# Fitting a nanobody to the strands of a SWIM-type domain

How does a protein grip a surface that is greasy and charged at once? That was the problem posed by a SWIM-type domain-containing protein from Candidatus Aenigmatarchaeota archaeon, where a site built mostly of strands placed aromatic rings among acidic and basic side chains. The binder was a 121-residue nanobody. All structures and outcomes here were computed, with binding judged from predicted complexes rather than measured.

Target sequence: MVSKKVKEKGLEIFKEGKVKKEFETSRRIHFSVVGETETHFVIYDKQTKKFDCDCTYMTLHRKICSHALAAKYFLEKSKEKPL

Starting nanobody: QVQLQESGGGLVQAGGSLRLSCAASGRTSSIYMMGWFRQAPGTEREFVAAILIRDGEPYYADSVKGRFTISIDKAKNTVYLQMNSLKPEDTAVYYCAATTRDSSRRIEFYWGQGTQVTVSS

Modelled complex:
């Protein structure tokens, strides 16, 4: 379950344009995400559909962090067709 | 579980070349990707280049395409970054990075200690 605070922070990071897709392999998409103190690196695995981040929050809590959520919003928005 | 050791940094004049090396040790069989990032004082760490260990497919940041080449020697578990046509804005500490996959399907990140590259005008 994702906390309301983490969800709100992830959306804020995304809306502020702080997510960049660096490159994509056949299996994974690699992102840079500008956080509060430093830039973090997020990987999306297209096969498992899971996000991983190099930040302490994901290491300690084993839950999706705001950086990974921002990358998820970025990915979801890029799939929408503009009219 | 993975140790990374960079080498090959130094001082070079603009237009010159340097070759960085990064040797991996420890649980190297789980490494699926290695790469290079850089950070200048007062800036964010930025992606430079990456290479898939299995097939050797390289990826580059736009700022270095055509000037930098990443390669791997699988027998030595060593990744190289050939840096040509160096510019003063390439001045930074260059960090080697590796990503691994454990049995839980989590991706883990490992970082080297960095090597200084200084490009003088």
């Amino acid at each position: 379950m994702v906390s309301k605070k983490v969800k709100e922070k992830g959306l804020e990071i995304f809306k502020e344009g702080k997510v960049k897709k660096e490159f994509e392999t056949s299996r994974r998409i690699h992102f840079s995400v500008v956080g509060e103190t430093e830039t973090h690196f997020v990987i999306y695995d297209k096969q498992t559909k899971k996000f991983d981040c190099d930040c302490t929050y994901m290491t300690l809590h084993r839950k999706i962090c705001s950086h990974a959520l921002a990358a998820k919003y970025f990915l979801e928005k890029s799939k929408e067709k503009p009219l | 579980q993975v140790q990374l050791q960079e080498s090959g940094g130094g001082l070079v004049q603009a237009g010159g070349s340097l070759r960085l090396s990064c040797a991996a040790s420890g649980r190297t069989s789980s490494i699926y990707m290695m790469g290079w990032f850089r950070q200048a004082p007062g800036t964010e760490r930025e992606f430079v280049a990456a290479i898939l260990i299995r097939d050797g497919e390289p990826y580059y940041a736009d700022s270095v395409k055509g000037r930098f080449t990443i390669s791997i020697d699988k027998a030595k578990n060593t990744v190289y970054l050939q840096m040509n046509s160096l510019k003063p804005e390439d001045t930074a500490v260059y960090y080697c990075a590796a990503t691994t996959r454990d049995s839980s399907r989590r991706i883990e990140f490992y970082w080297g200690q960095g090597t200084q590259v200084t490009v003088s005008s």

Numbering ran sequentially along each chain, without an antibody scheme. Each candidate was compared with the parent, the best design up to that point.

## 1. I107F

We began in the binder's CDR3, where Ile107 lay against the target's Ile43 and Asp52 and made a backbone hydrogen bond to the latter. With phenylalanine, the ranking hardly moved. The ring added contact with target Arg28, but the backbone bond disappeared, suggesting an even trade.

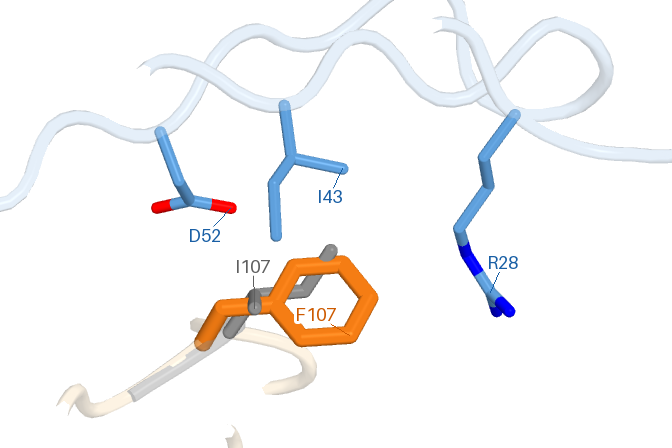
I107F beside target Arg28, Ile43 and Asp52, with the old side chain gray, the new one orange and target residues blue. In every panel, a dashed line is a polar contact in that particular model; a bond that most other predictions lack is treated as absent in the text.

## 2. Y59L

In CDR2, Tyr59 rested on the target's Phe23 and Thr25. Leucine there was predicted to destabilize the complex severely. No reliable binding pose emerged, so we could only infer that a shorter, branched side chain covered this patch poorly.

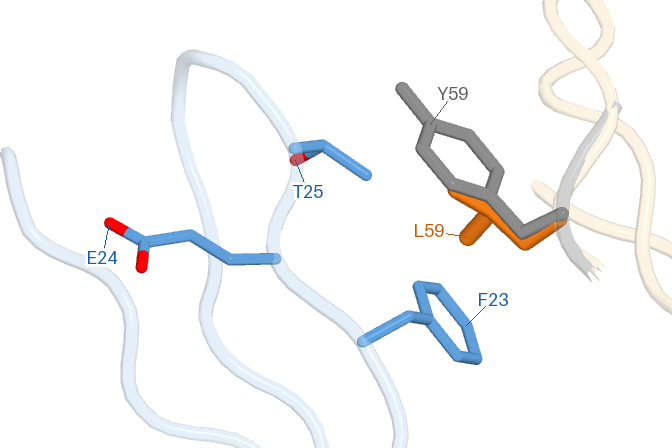
Y59L, laid onto the parent's pose, with target Phe23, Glu24 and Thr25.

## 3. I107V

This mutation shortened Ile107, the binder's contact with target Ile43 and Asp52. The candidate ranked level with the parent. Valine kept only the packing against Asp52, so the other contacts apparently mattered little.

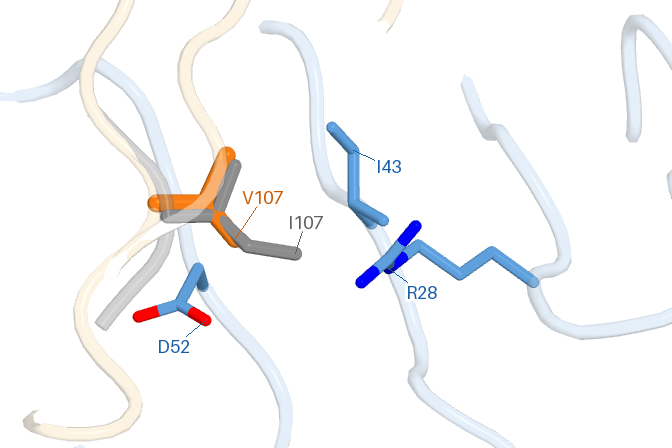
I107V with target Arg28, Ile43 and Asp52.

## 4. Y59D

Next, aspartate replaced the tyrosine lying over target Phe23 and Thr25. This candidate ranked far lower, and its placement was uncertain. A short carboxylate probably made a poor cover for a phenyl ring, particularly near the target's acidic Glu24.

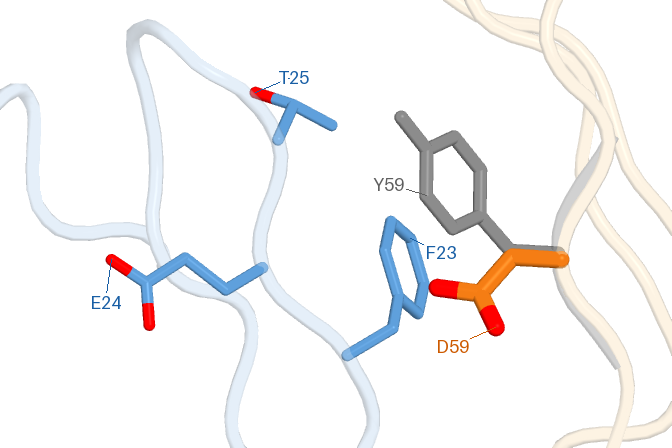
Y59D, superimposed on the parent's pose, with target Phe23, Glu24 and Thr25.

## 5. Y59F

Here Tyr59, still on target Phe23 and Thr25, lost only its hydroxyl. Predicted stability was essentially unchanged. Phenylalanine preserved both contacts, implying that the hydroxyl was dispensable.

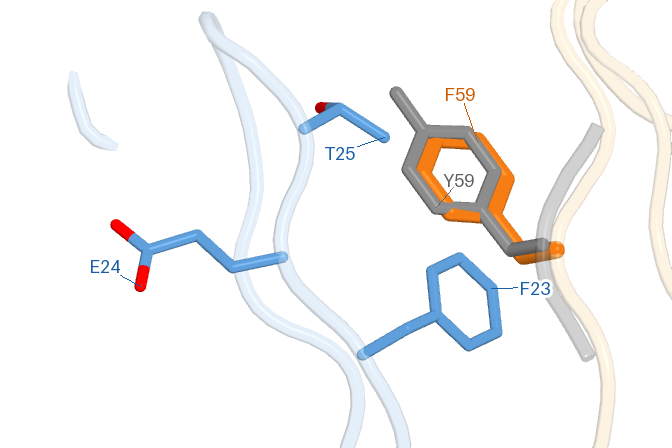
Y59F near target Phe23, Glu24 and Thr25.

## 6. Y59R

Arginine then took the tyrosine's place against target Phe23 and Thr25. It ranked about as well as the parent. It gave up Thr25, but stayed on Phe23 and hydrogen-bonded to the backbone of target Glu24. Tyrosine, phenylalanine and arginine all carry an extended, flat group, which may be what leucine and aspartate lacked.

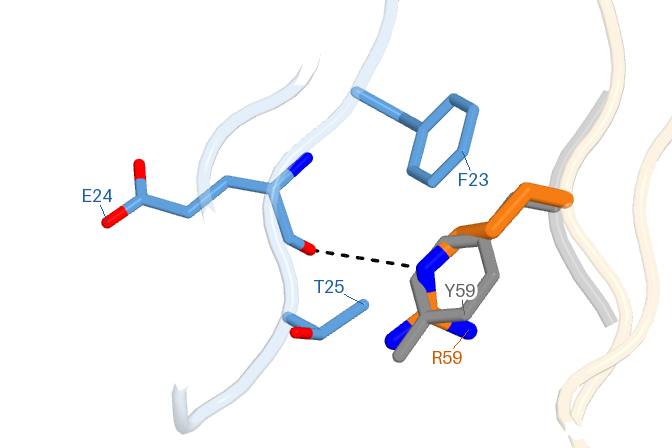
Y59R alongside target Phe23, Glu24 and Thr25.

## 7. R106N

Back in CDR3, Arg106 formed a salt bridge with target Asp52. Substituting asparagine made no appreciable difference to the ranking. Hydrogen bonds to the target's Lys50 and Arg62 perhaps offset the loss of the bridge and of binder Ile107's backbone bond. The starting design remained the parent.

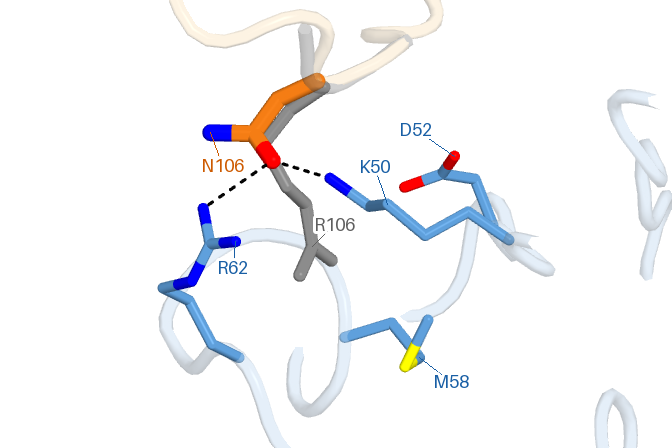
R106N among target Lys50, Asp52, Met58 and Arg62.

## 8. R105H

The neighboring Arg105 sat close to Arg27 in a target loop, one positive charge facing another. Histidine was predicted to stabilize the complex, and this candidate became the parent.

His105 hydrogen-bonded to Arg27 and leaned on target Thr48. Elsewhere, binder Tyr32 gained a hydrogen bond to target His30, while binder Arg106 lost its salt bridge. Histidine is mostly uncharged at neutral pH, so relief of repulsion was a likely explanation.

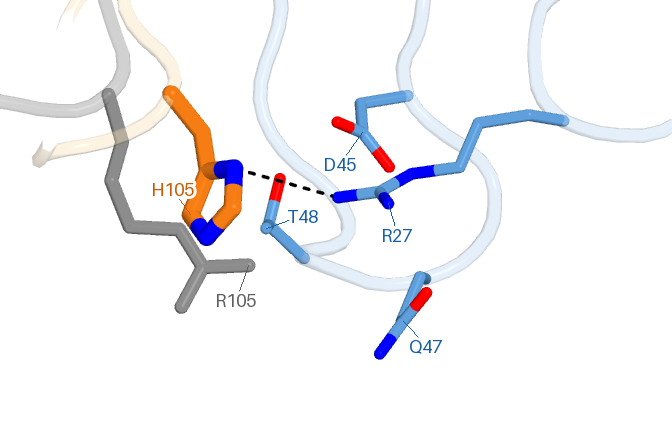
R105H with target Arg27, Asp45, Gln47 and Thr48.

## 9. I107L

In the new parent, Ile107 touched target Asp52 and bonded to it through the backbone. Its isomer leucine left the ranking about where it was. Leucine also reached target Arg28 and Ile43, but the backbone bond went, as did binder His105's bond to Arg27. Position 107 seemed indifferent among the hydrophobic residues tried.

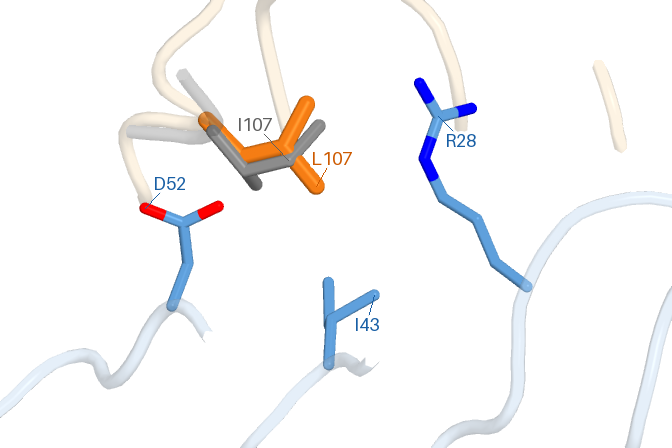
I107L beside target Arg28, Ile43 and Asp52.

## 10. T99V

Thr99, near the base of CDR3, only grazed target Ile43. Valine, nearly identical in shape, ranked far lower and yielded no dependable pose. So faint a contact did not explain this; the threonine hydroxyl may have supported the binder's own loop.

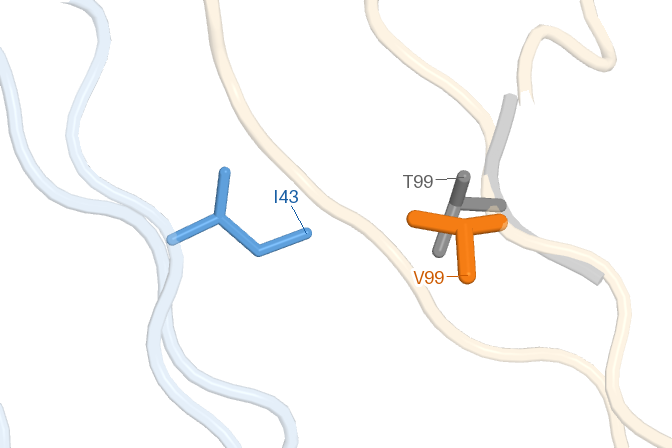
T99V, placed on the parent's pose, with target Ile43.

## 11. Y32K

In CDR1, Tyr32 packed against the target's Arg28 and His30 and hydrogen-bonded to the histidine. The lysine mutation was predicted to destabilize the complex. Lys32 merely brushed Arg28 and lost His30 altogether. Removing a ring while bringing positive charge toward an arginine was the probable cost.

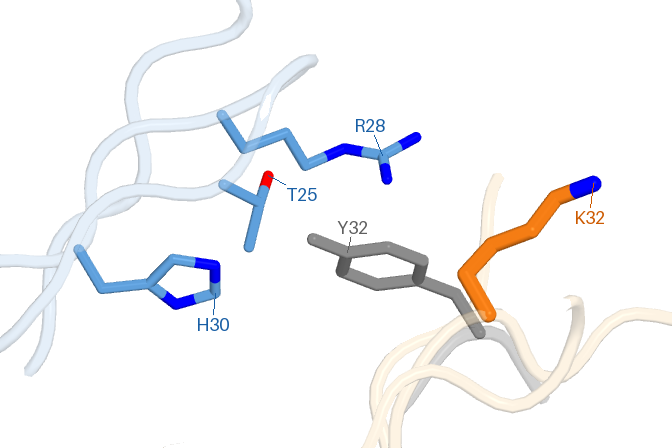
Y32K with target Thr25, Arg28 and His30.

## 12. Y32F

What about phenylalanine in place of that tyrosine, which spanned target Arg28 and His30? The candidate ranked alongside the parent. It too lost His30, but its ring stayed on Arg28. Set beside lysine, this suggested that an uncharged aromatic face mattered more than the hydrogen bond.

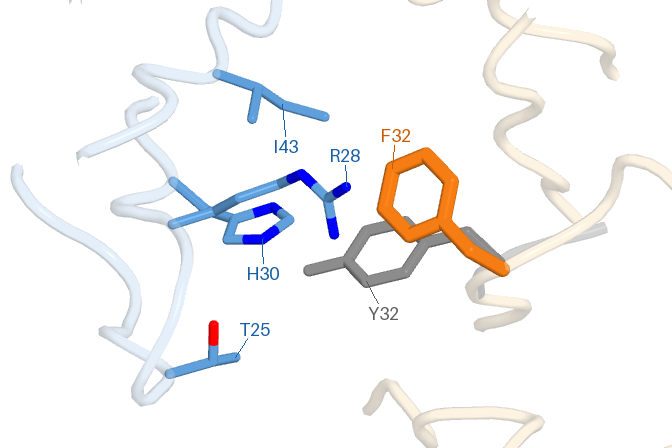
Y32F near target Thr25, Arg28, His30 and Ile43.

## 13. R101E

Arg101 in CDR3 held its positive charge near target Arg28. Reversing that charge with glutamate was predicted to stabilize the complex greatly, and the mutation was carried forward alongside R105H.

Glu101 formed a salt bridge with Arg28. Binder His105 gained a backbone hydrogen bond to the same arginine, and binder Arg106 recovered its bridge to Asp52, although Tyr32 let go of target His30. Turning repulsion into attraction most likely drove the gain.

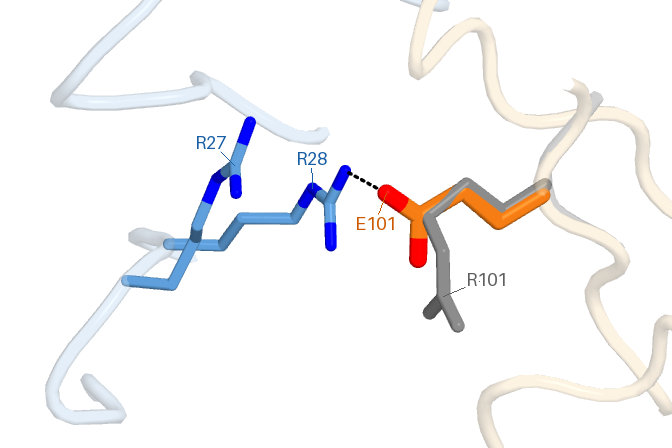
R101E with target Arg27 and Arg28.

## 14. E57A

Glu57 in CDR2 had no persistent contact with the target. Trimming it to alanine was effectively neutral in the ranking. Alanine made no lasting contact either, as expected for a position outside the interface.

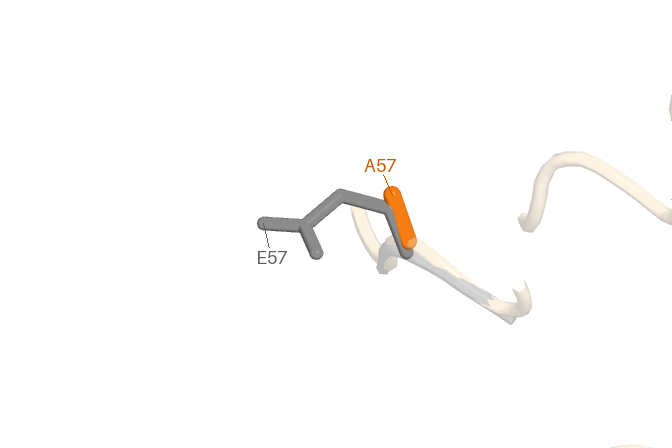
E57A, with no target residue near enough to be drawn.

## 15. A50D

Ala50, also in CDR2, set its methyl group against target Phe23. With aspartate, the candidate ranked far below the parent and could not be placed with confidence. Presumably a larger, charged group would have had to shed water beside the ring with nothing to compensate.

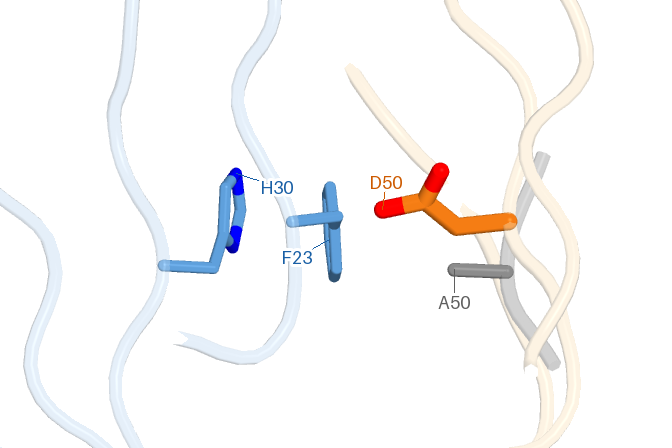
A50D near target Phe23 and His30.

## 16. M33W/L52I

This candidate paired two mutations: Met33 in CDR1 had touched target Phe23 and His30, and Leu52 in CDR2 had touched target Thr25. Together they ranked higher than the parent, and both were kept.

Trp33 retained methionine's partners, extended to target Phe41 and Ile43, and hydrogen-bonded to His30. Ile52 stayed on Thr25, and binder Tyr32 regained His30. The broad indole plausibly filled the hydrophobic patch more fully, but neither mutation was tried alone, so the credit belonged to the pair.

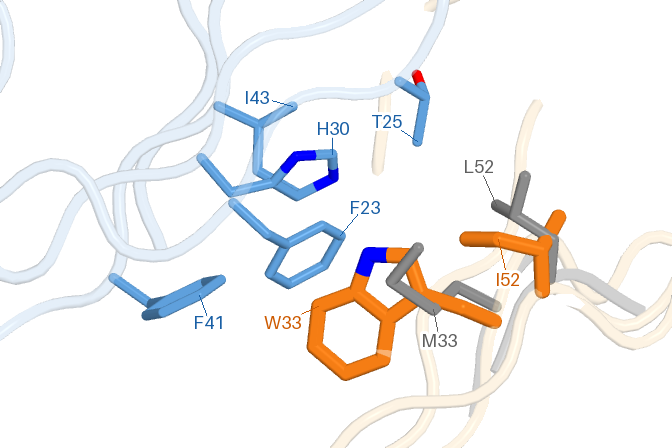
M33W/L52I with target Phe23, Thr25, His30, Phe41 and Ile43.

## What the target asked of a binder

The best design carried M33W/L52I/R101E/R105H. It ranked far higher than the start, with a confidently predicted interface.

Its sequence: QVQLQESGGGLVQAGGSLRLSCAASGRTSSIYWMGWFRQAPGTEREFVAAIIIRDGEPYYADSVKGRFTISIDKAKNTVYLQMNSLKPEDTAVYYCAATTEDSSHRIEFYWGQGTQVTVSS

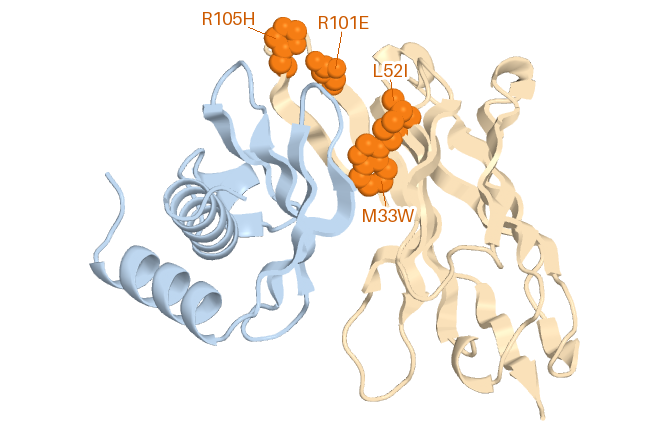
The whole final complex, with the target pale blue, the binder pale orange and side chains that differ from the start as orange spheres.

The predictions favored nonpolar cover for the target's Phe23, Phe41 and Ile43. Binder Trp33, introduced together with Ile52, spanned this patch, supported by Phe37, Phe47 and Phe109, which were never varied. Against Phe23, they favored alanine over aspartate at binder position 50, and a long, flat side chain at 59.

At the target's basic Arg27 and Arg28, they favored an acid at binder position 101, histidine at 105 and an aromatic ring at 32. Near target Asp52 there was latitude: position 106 accepted arginine or asparagine, and 107 took several hydrophobic shapes.

The things to avoid, on these predictions, were positive charge facing that arginine pair, aspartate against Phe23, leucine at binder position 59, and valine in place of Thr99, which mattered despite scarcely meeting the target.